User: Which surface of the target does this nanobody cover? The target is small ribosomal subunit protein bS16 from Gammaproteobacteria.

Target sequence: MVKIRLSRGGAKGRPFYHIIVTDGRNARDGRNIERVGYFNPIAAGKDVRLELDTAKVKAWVEKGAQMTEKVKSLYKEANKKAA

Starting nanobody: QVQLVESGGALVQPGGSLRLSCAASGFTDRFYSDRWYRQAPGKEREWVATISSITRETAYEDSVKGRFTISRDDARNTVYLQMNSLKPEDTAVYYCAKFEVIFTPYGFDTSWGQGTQVTVSS

The two are predicted to dock like this:
Amino acid sequence: MVKIRLSRGGAKGRPFYHIIVTDGRNARDGRNIERVGYFNPIAAGKDVRLELDTAKVKAWVEKGAQMTEKVKSLYKEANKKAA
Amino acid sequence: QVQLVESGGALVQPGGSLRLSCAASGFTDRFYSDRWYRQAPGKEREWVATISSITRETAYEDSVKGRFTISRDDARNTVYLQMNSLKPEDTAVYYCAKFEVIFTPYGFDTSWGQGTQVTVSS
């Protein structure tokens, strides 16, 4: 099963997330199909909060990929910006 | 890896306009933001403007809103800063930066240009 999910990066106390497409239930050793964006929940002023390739996300979902709930929320946010 | 070269700095009169360019060379991942910073003599470097790589979302420091516009030409891999209604307080060395989001547990990578001098004076 292909999933689109957040992968925690950043340092302790400084959360930063990659948005990745993975194959199967567990992505091991950092293996994933591709990165489709990032999310910085502590973005301020000069920082970019969210970048997501919504066309790629749409294509993966059409092929049966499942988004986590947080990814669905970010996908909606990104689509508003792209409009 | 990524090299950034600013150009277009000059001496201009108050109220004048100037366009800065930042040409990038080398390989860049898809996810990054381009930014302009500036540093006046004796002061800390301060953020001026940001543009994101995918959504092209922009942000500006309050004192330049409405006067400065950041933009990007993907074909030339070049970022611009259009500066209008220039004031003596805009006098500074202007730097471009590229904040690349690298896929690691710990971060991103920042590249800086050498700077270009803008002087606003009668």

Expert: It lies across the target's beta strands, reaching neighboring loops and the edge of a helix. All structures and effects here are computed rather than measured, with each outcome drawn from a comparison of predicted interfaces. Each step is compared with the best design so far. Numbering runs sequentially along each chain, with no antibody scheme.

User: In the binder's CDR1, Asp29 forms a salt bridge with target Arg35, and Arg30 forms one with target Asp53. How does binding shift, if at all, with leucine in place of Asp29 and histidine in place of Arg30?

Expert: Predicted binding shifts downward, and no reliable pose emerges. Losing two charge pairs is a plausible cause, though their shares can't be separated.

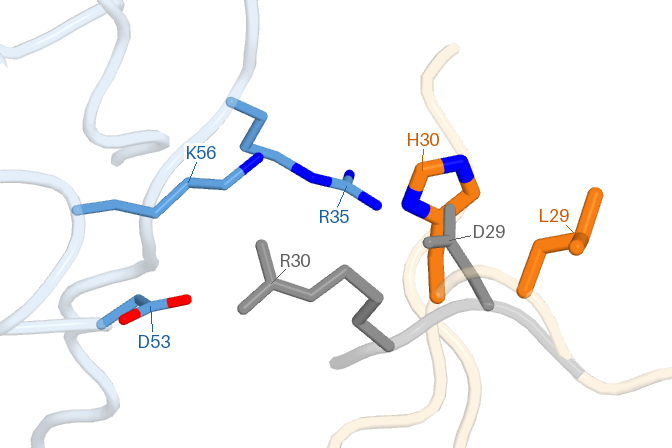
Leu29 and His30 are shown near target Arg35, Asp53 and Lys56, with old side chains gray, new ones orange and target residues blue. In every panel, a dashed line is a polar contact in that particular model; the discussion ignores those that don't recur across predictions.

User: The binder's own Arg35, in CDR1, rests on target Lys46 and pairs with Asp47. Its Val101, in CDR3, sits against target Phe16 and Tyr38, with a backbone hydrogen bond to target Arg35. Up, down or flat for leucine in place of Arg35 and isoleucine in place of Val101?

Expert: Far down in the prediction, with the binder's placement uncertain. Leucine cannot keep the salt bridge, and isoleucine may crowd the aromatic patch.

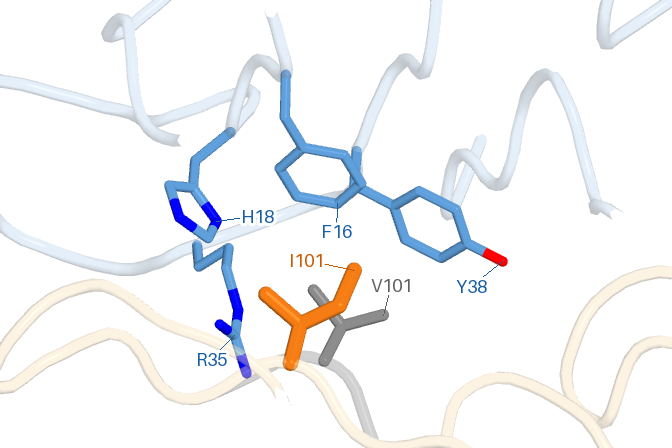
Isoleucine replaces binder Val101 near target Phe16, His18, Arg35 and Tyr38.

User: Binder Tyr32, in CDR1, only grazes target Tyr38. Could leucine in place of Tyr32, with proline in place of Val101, boost binding?

Expert: No, it is predicted to weaken binding greatly, and the new contacts are unclear. Proline restricts the backbone and lacks an amide hydrogen, which could disturb the bond to target Arg35, but the leucine may also contribute.

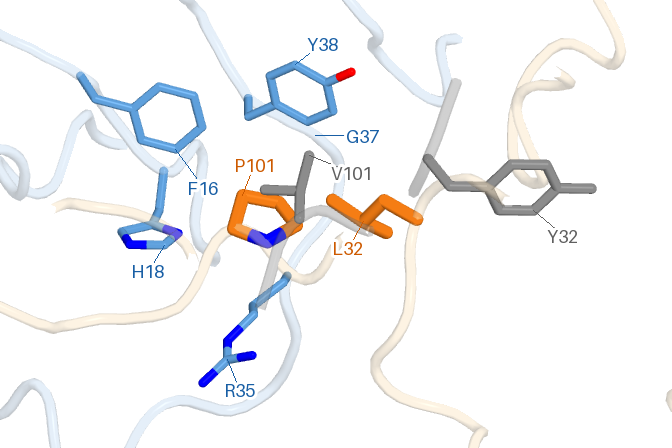
Pro101 and Leu32 are shown with target Phe16, His18, Arg35 and Tyr38.

User: Binder Ser53, in CDR2, hydrogen-bonds to target Glu51. Which way does binding shift with arginine in place of Ser53 and tyrosine in place of the salt-bridging Arg30?

Expert: It is predicted to shift sharply downward, leaving no dependable pose. Arginine complements glutamate in charge but may not fit where serine does, and tyrosine gives up the charge pair with target Asp53.

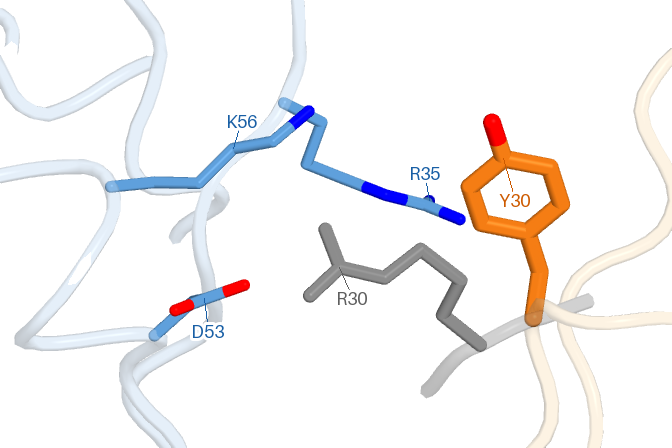
Tyrosine replaces binder Arg30 near target Arg35, Asp53 and Lys56.

User: This step combines arginine in place of Ser53 with tryptophan in place of Tyr32, beside target Glu51 and Tyr38 respectively. Up, down or flat?

Expert: Down by a wide computed margin, with no trustworthy arrangement. The arginine is common to two poor variants, which casts suspicion on it without isolating it, and tryptophan adds bulk too.

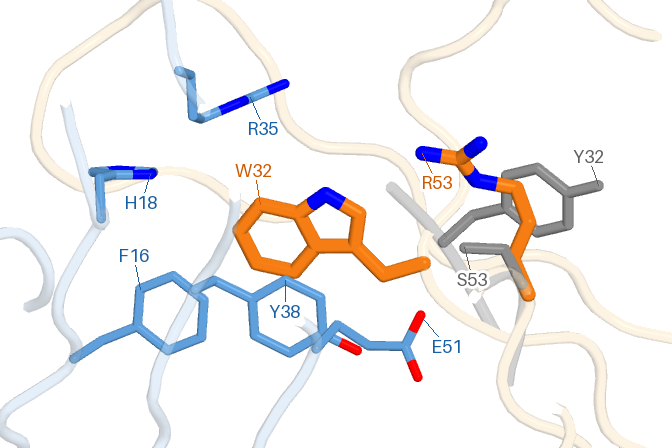
Trp32 and Arg53 are shown with target Phe16, His18, Arg35, Tyr38 and Glu51.

User: Could asparagine in place of both Arg30 and Ser53, the binder's partners for target Asp53 and Glu51, strengthen binding?

Expert: No, expected binding falls steeply and the pose is unresolved. Polarity alone seems insufficient: asparagine lacks arginine's charge and reach, and it takes more room than serine.

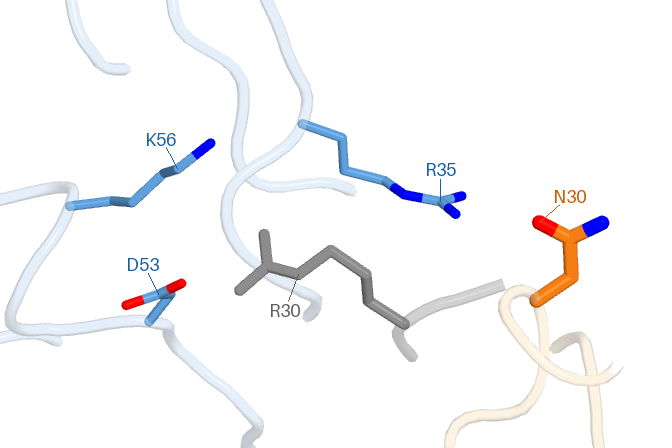
Asparagine replaces binder Arg30 near target Arg35, Asp53 and Lys56.

User: Binder Thr50, in CDR2, hydrogen-bonds to the backbone of target Lys46. Does binding shift with glutamine in place of Thr50?

Expert: It shifts far downward in the prediction, from this mutation alone. There is no reliable pose to inspect, but a short hydroxyl probably meets that loop at a distance glutamine overshoots.

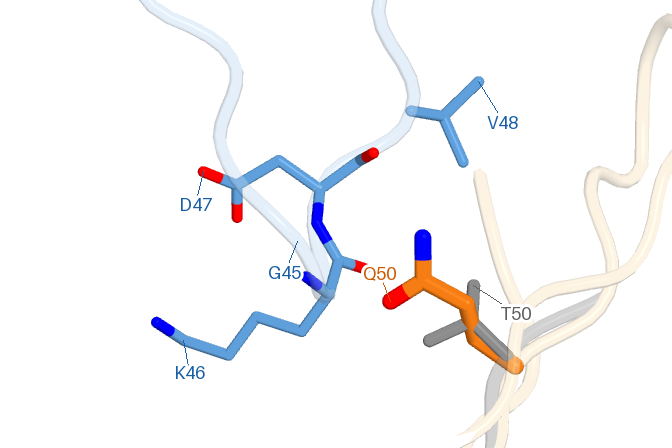
Glutamine replaces binder Thr50 beside target Gly45, Lys46, Asp47 and Val48.

User: Binder Ser33, in CDR1, just brushes target Val48. Up, down or flat for glycine in place of Ser33?

Expert: Far down, as modelled, with no settled placement. So light a contact doesn't explain the loss; glycine may make the loop too flexible.

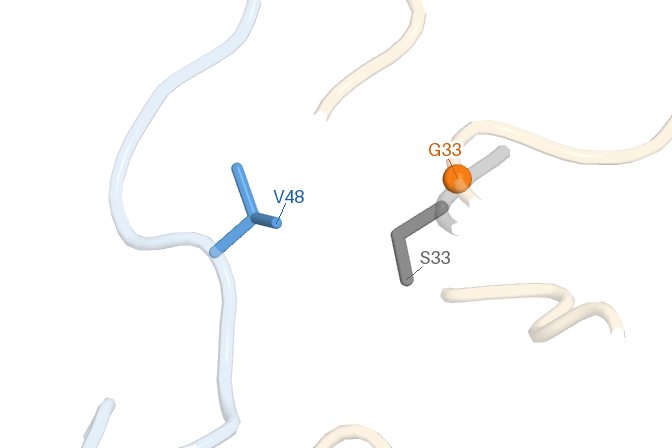
Glycine replaces binder Ser33 near target Val48.

User: Could histidine in place of binder Arg35, the contact for target Lys46 and Asp47, improve binding?

Expert: No, it is expected to weaken binding. Histidine only skims Lys46 and makes no salt bridge. The backbone hydrogen bonds from binder Val101 to target Arg35 and from binder Pro105 to target Gly10 also disappear. A shorter, mostly neutral side chain seems unable to hold the target loop as arginine does.

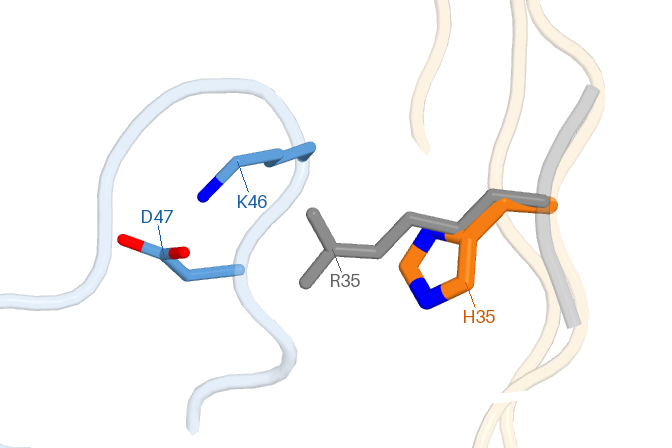
Histidine replaces binder Arg35 beside target Lys46 and Asp47.

User: Binder Ile54, in CDR2, lies against target Glu51 and bonds to it through its backbone. How does binding move with arginine in place of Ile54, plus leucine in place of Val101 on the aromatic patch?

Expert: Predicted binding moves sharply downward, and the contacts can't be assigned. Every variant replacing Val101 so far fares badly, suggesting that compact valine fits closely, although each carries a second mutation.

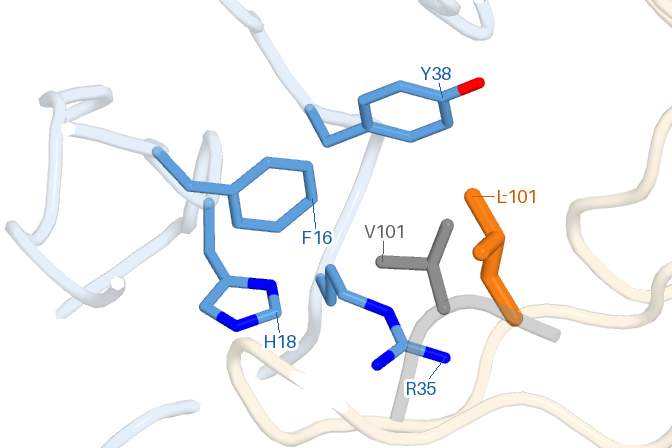
Leucine replaces binder Val101 near target Phe16, His18, Arg35 and Tyr38.

User: Back at the light contact with target Val48, is it up, down or flat for phenylalanine in place of Ser33?

Expert: Heavily down in the prediction, with no credible pose, so the start remains the best design so far. Since glycine also does poorly, the position may need a small side chain that supports the local shape without crowding it.

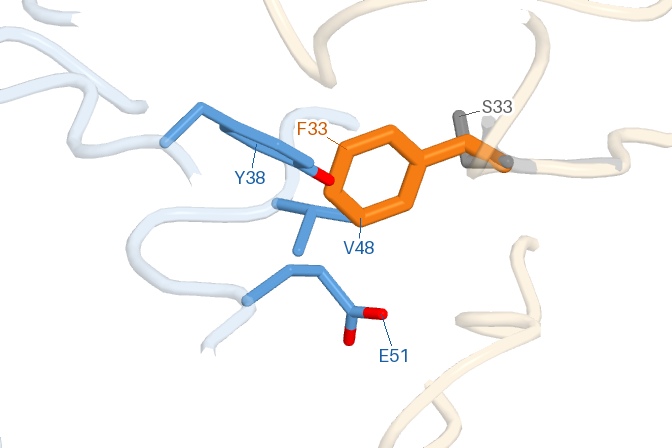
Phenylalanine replaces binder Ser33 near target Tyr38, Val48 and Glu51.

User: Binder Tyr106, in CDR3, scarcely meets target Gly10. Could glycine in place of Tyr106 boost binding?

Expert: Yes, predicted binding rises greatly, and this becomes the best design so far. Gly106 has no lasting target contact, and the bond from binder Pro105 to target Gly10 is lost, so contacts don't explain the gain. Perhaps glycine lets CDR3 adopt a less strained shape.

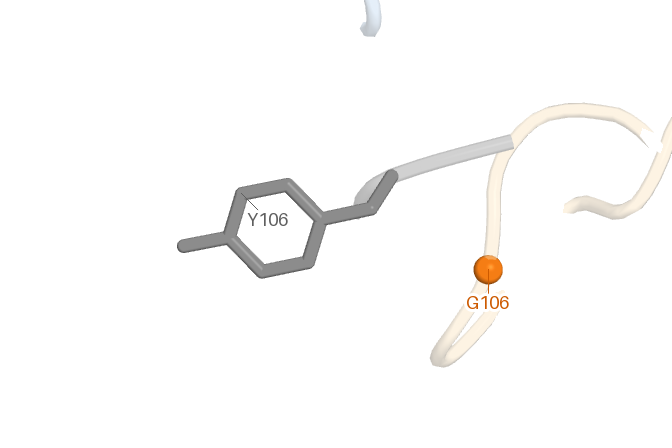
Glycine replaces binder Tyr106, with no target residue close enough to draw.

User: Binder Thr55, in CDR2, bonds to target Glu51 through both backbone and side chain, while Phe99, in CDR3, has no stable target contact. Keeping Gly106, how does binding shift with leucine in place of Thr55 and glutamine in place of Phe99?

Expert: It shifts upward in the prediction, and both mutations carry forward. Leu55 keeps the backbone bond and nestles against target Leu50, Glu51 and Ala78, while Gln99 makes no consistent contact. Binder Arg35 loses its salt bridge to target Asp47. The added nonpolar packing between strand and helix may explain the gain, but Gln99 could contribute.

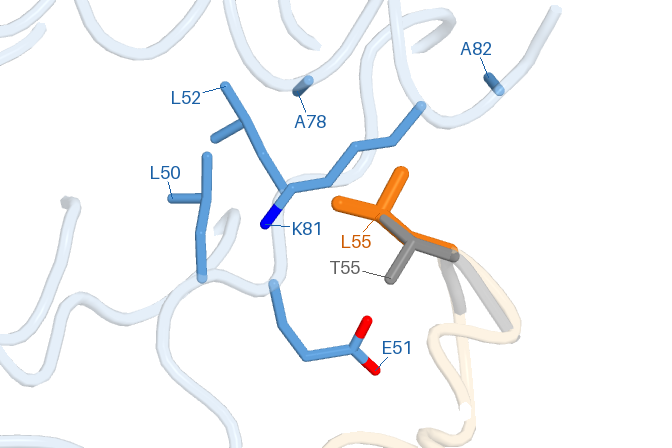
Leucine replaces binder Thr55 near target Leu50, Glu51, Ala78 and Lys81.

User: Take glutamine in place of that packed Leu55, with alanine in place of Pro105, which grazes target Gly9 from CDR3. Up, down or flat?

Expert: About flat, as computed, so neither is kept. Gln55 retains the backbone bond to target Glu51 and hydrogen-bonds to the backbones of Leu52 and Ala78, while Ala105 still grazes Gly9. Binder Arg35 regains its salt bridge and Ile54 reaches target Asp53, but binder Ser52 stops pressing against Glu51. Polar contacts may roughly compensate for the lost packing.

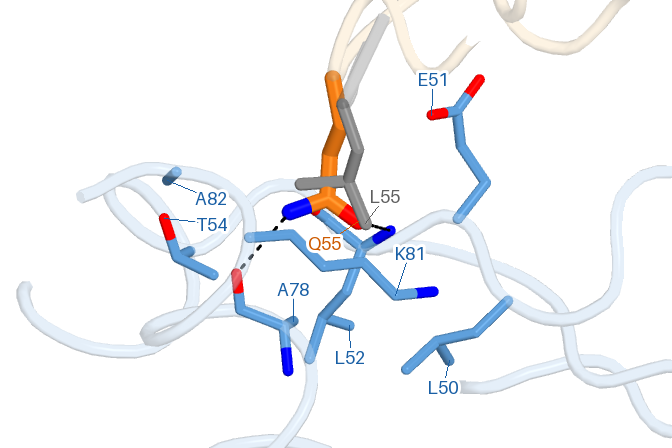
Glutamine replaces binder Leu55 near target Leu50, Glu51, Leu52 and Ala78.

User: In the best design so far, binder Arg35 lies along target Lys46 and bonds to its backbone, and Ile54 still holds target Glu51. Could aspartate in place of Arg35 and tyrosine in place of Ile54 increase binding?

Expert: No, a large drop is predicted, with no reliable pose. Aspartate is short and brings negative charge near target Asp47, while tyrosine may crowd the bonds around Glu51. Either could be responsible.

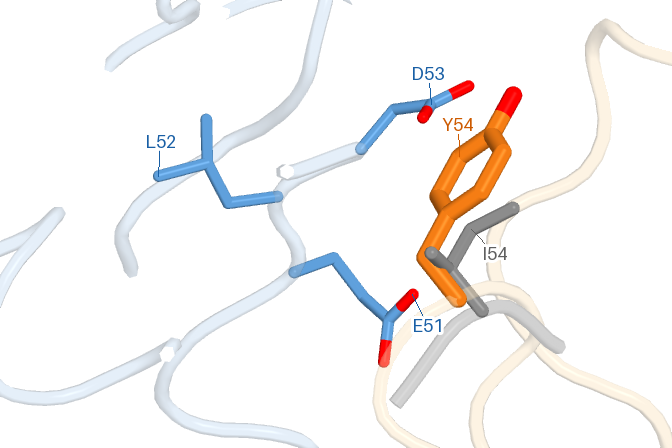
Tyrosine replaces binder Ile54 near target Glu51, Leu52 and Asp53.

User: Binder Arg56, in CDR2, lightly touches target Glu51, and Asp109, in CDR3, has no persistent target contact. How does binding shift, if at all, with lysine in place of Arg56 and tyrosine in place of Asp109?

Expert: Modelled binding shifts upward, and both are kept. Neither new residue steadily touches the target, and the only addition elsewhere is binder Arg30 approaching the like-charged target Lys56. The contacts leave this gain unexplained.

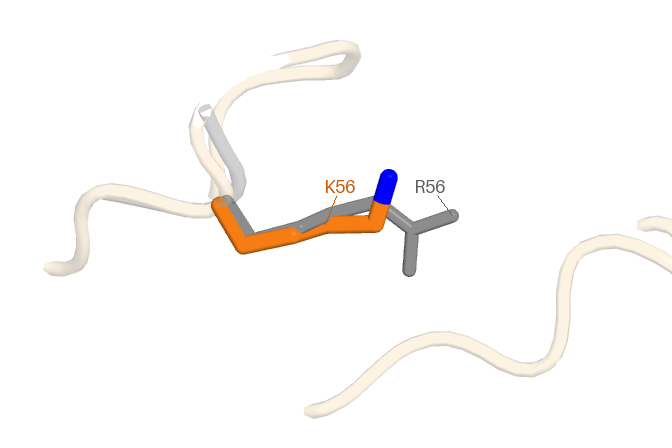
Lysine replaces binder Arg56, with no target residue near enough to show.

User: Which design ranks best overall?

Expert: The one carrying Leu55, Lys56, Gln99, Gly106 and Tyr109. It is predicted to bind far better than the start, with a confidently modelled interface.

Its sequence: QVQLVESGGALVQPGGSLRLSCAASGFTDRFYSDRWYRQAPGKEREWVATISSILKETAYEDSVKGRFTISRDDARNTVYLQMNSLKPEDTAVYYCAKQEVIFTPGGFYTSWGQGTQVTVSS

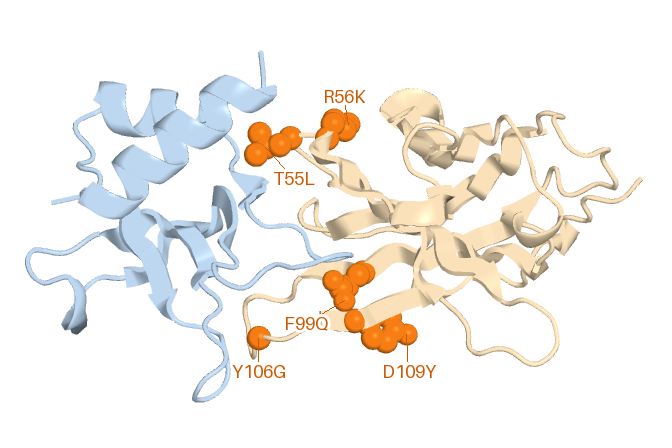
The whole complex is shown with the target pale blue, the binder pale orange and side chains that differ from the start as orange spheres.

User: What does this target want from a binder?

Expert: The predictions favor nonpolar cover for its strands: binder Phe31 over target residues 35 to 38, compact Val101 against target Phe16 and Tyr38, Phe103 against target His18, Ile20 and Arg35, and Phe108 on target Phe16. Beside these, the charged binder residues Asp29 and Arg30 pair with target Arg35 and Asp53.

Target Glu51 gathers hydrogen bonds from the binder's small Ser52 and Ser53 and the backbone of positions 53 to 55. A longer side chain at binder position 55, leucine or apparently glutamine, also reaches target Ala78. The loop around target Lys46 is held by the binder's aromatic Trp47, short Thr50 and long, positive Arg35.

The predictions disfavor glycine or phenylalanine at binder position 33, glutamine at 50 and histidine at 35. Paired mutations also argue, less firmly, against removing the CDR1 charges, enlarging Ser53 or Ile54, or replacing Val101. The clearest favorable change is glycine at 106, so the shape of CDR3 probably deserves as much attention as its direct contacts.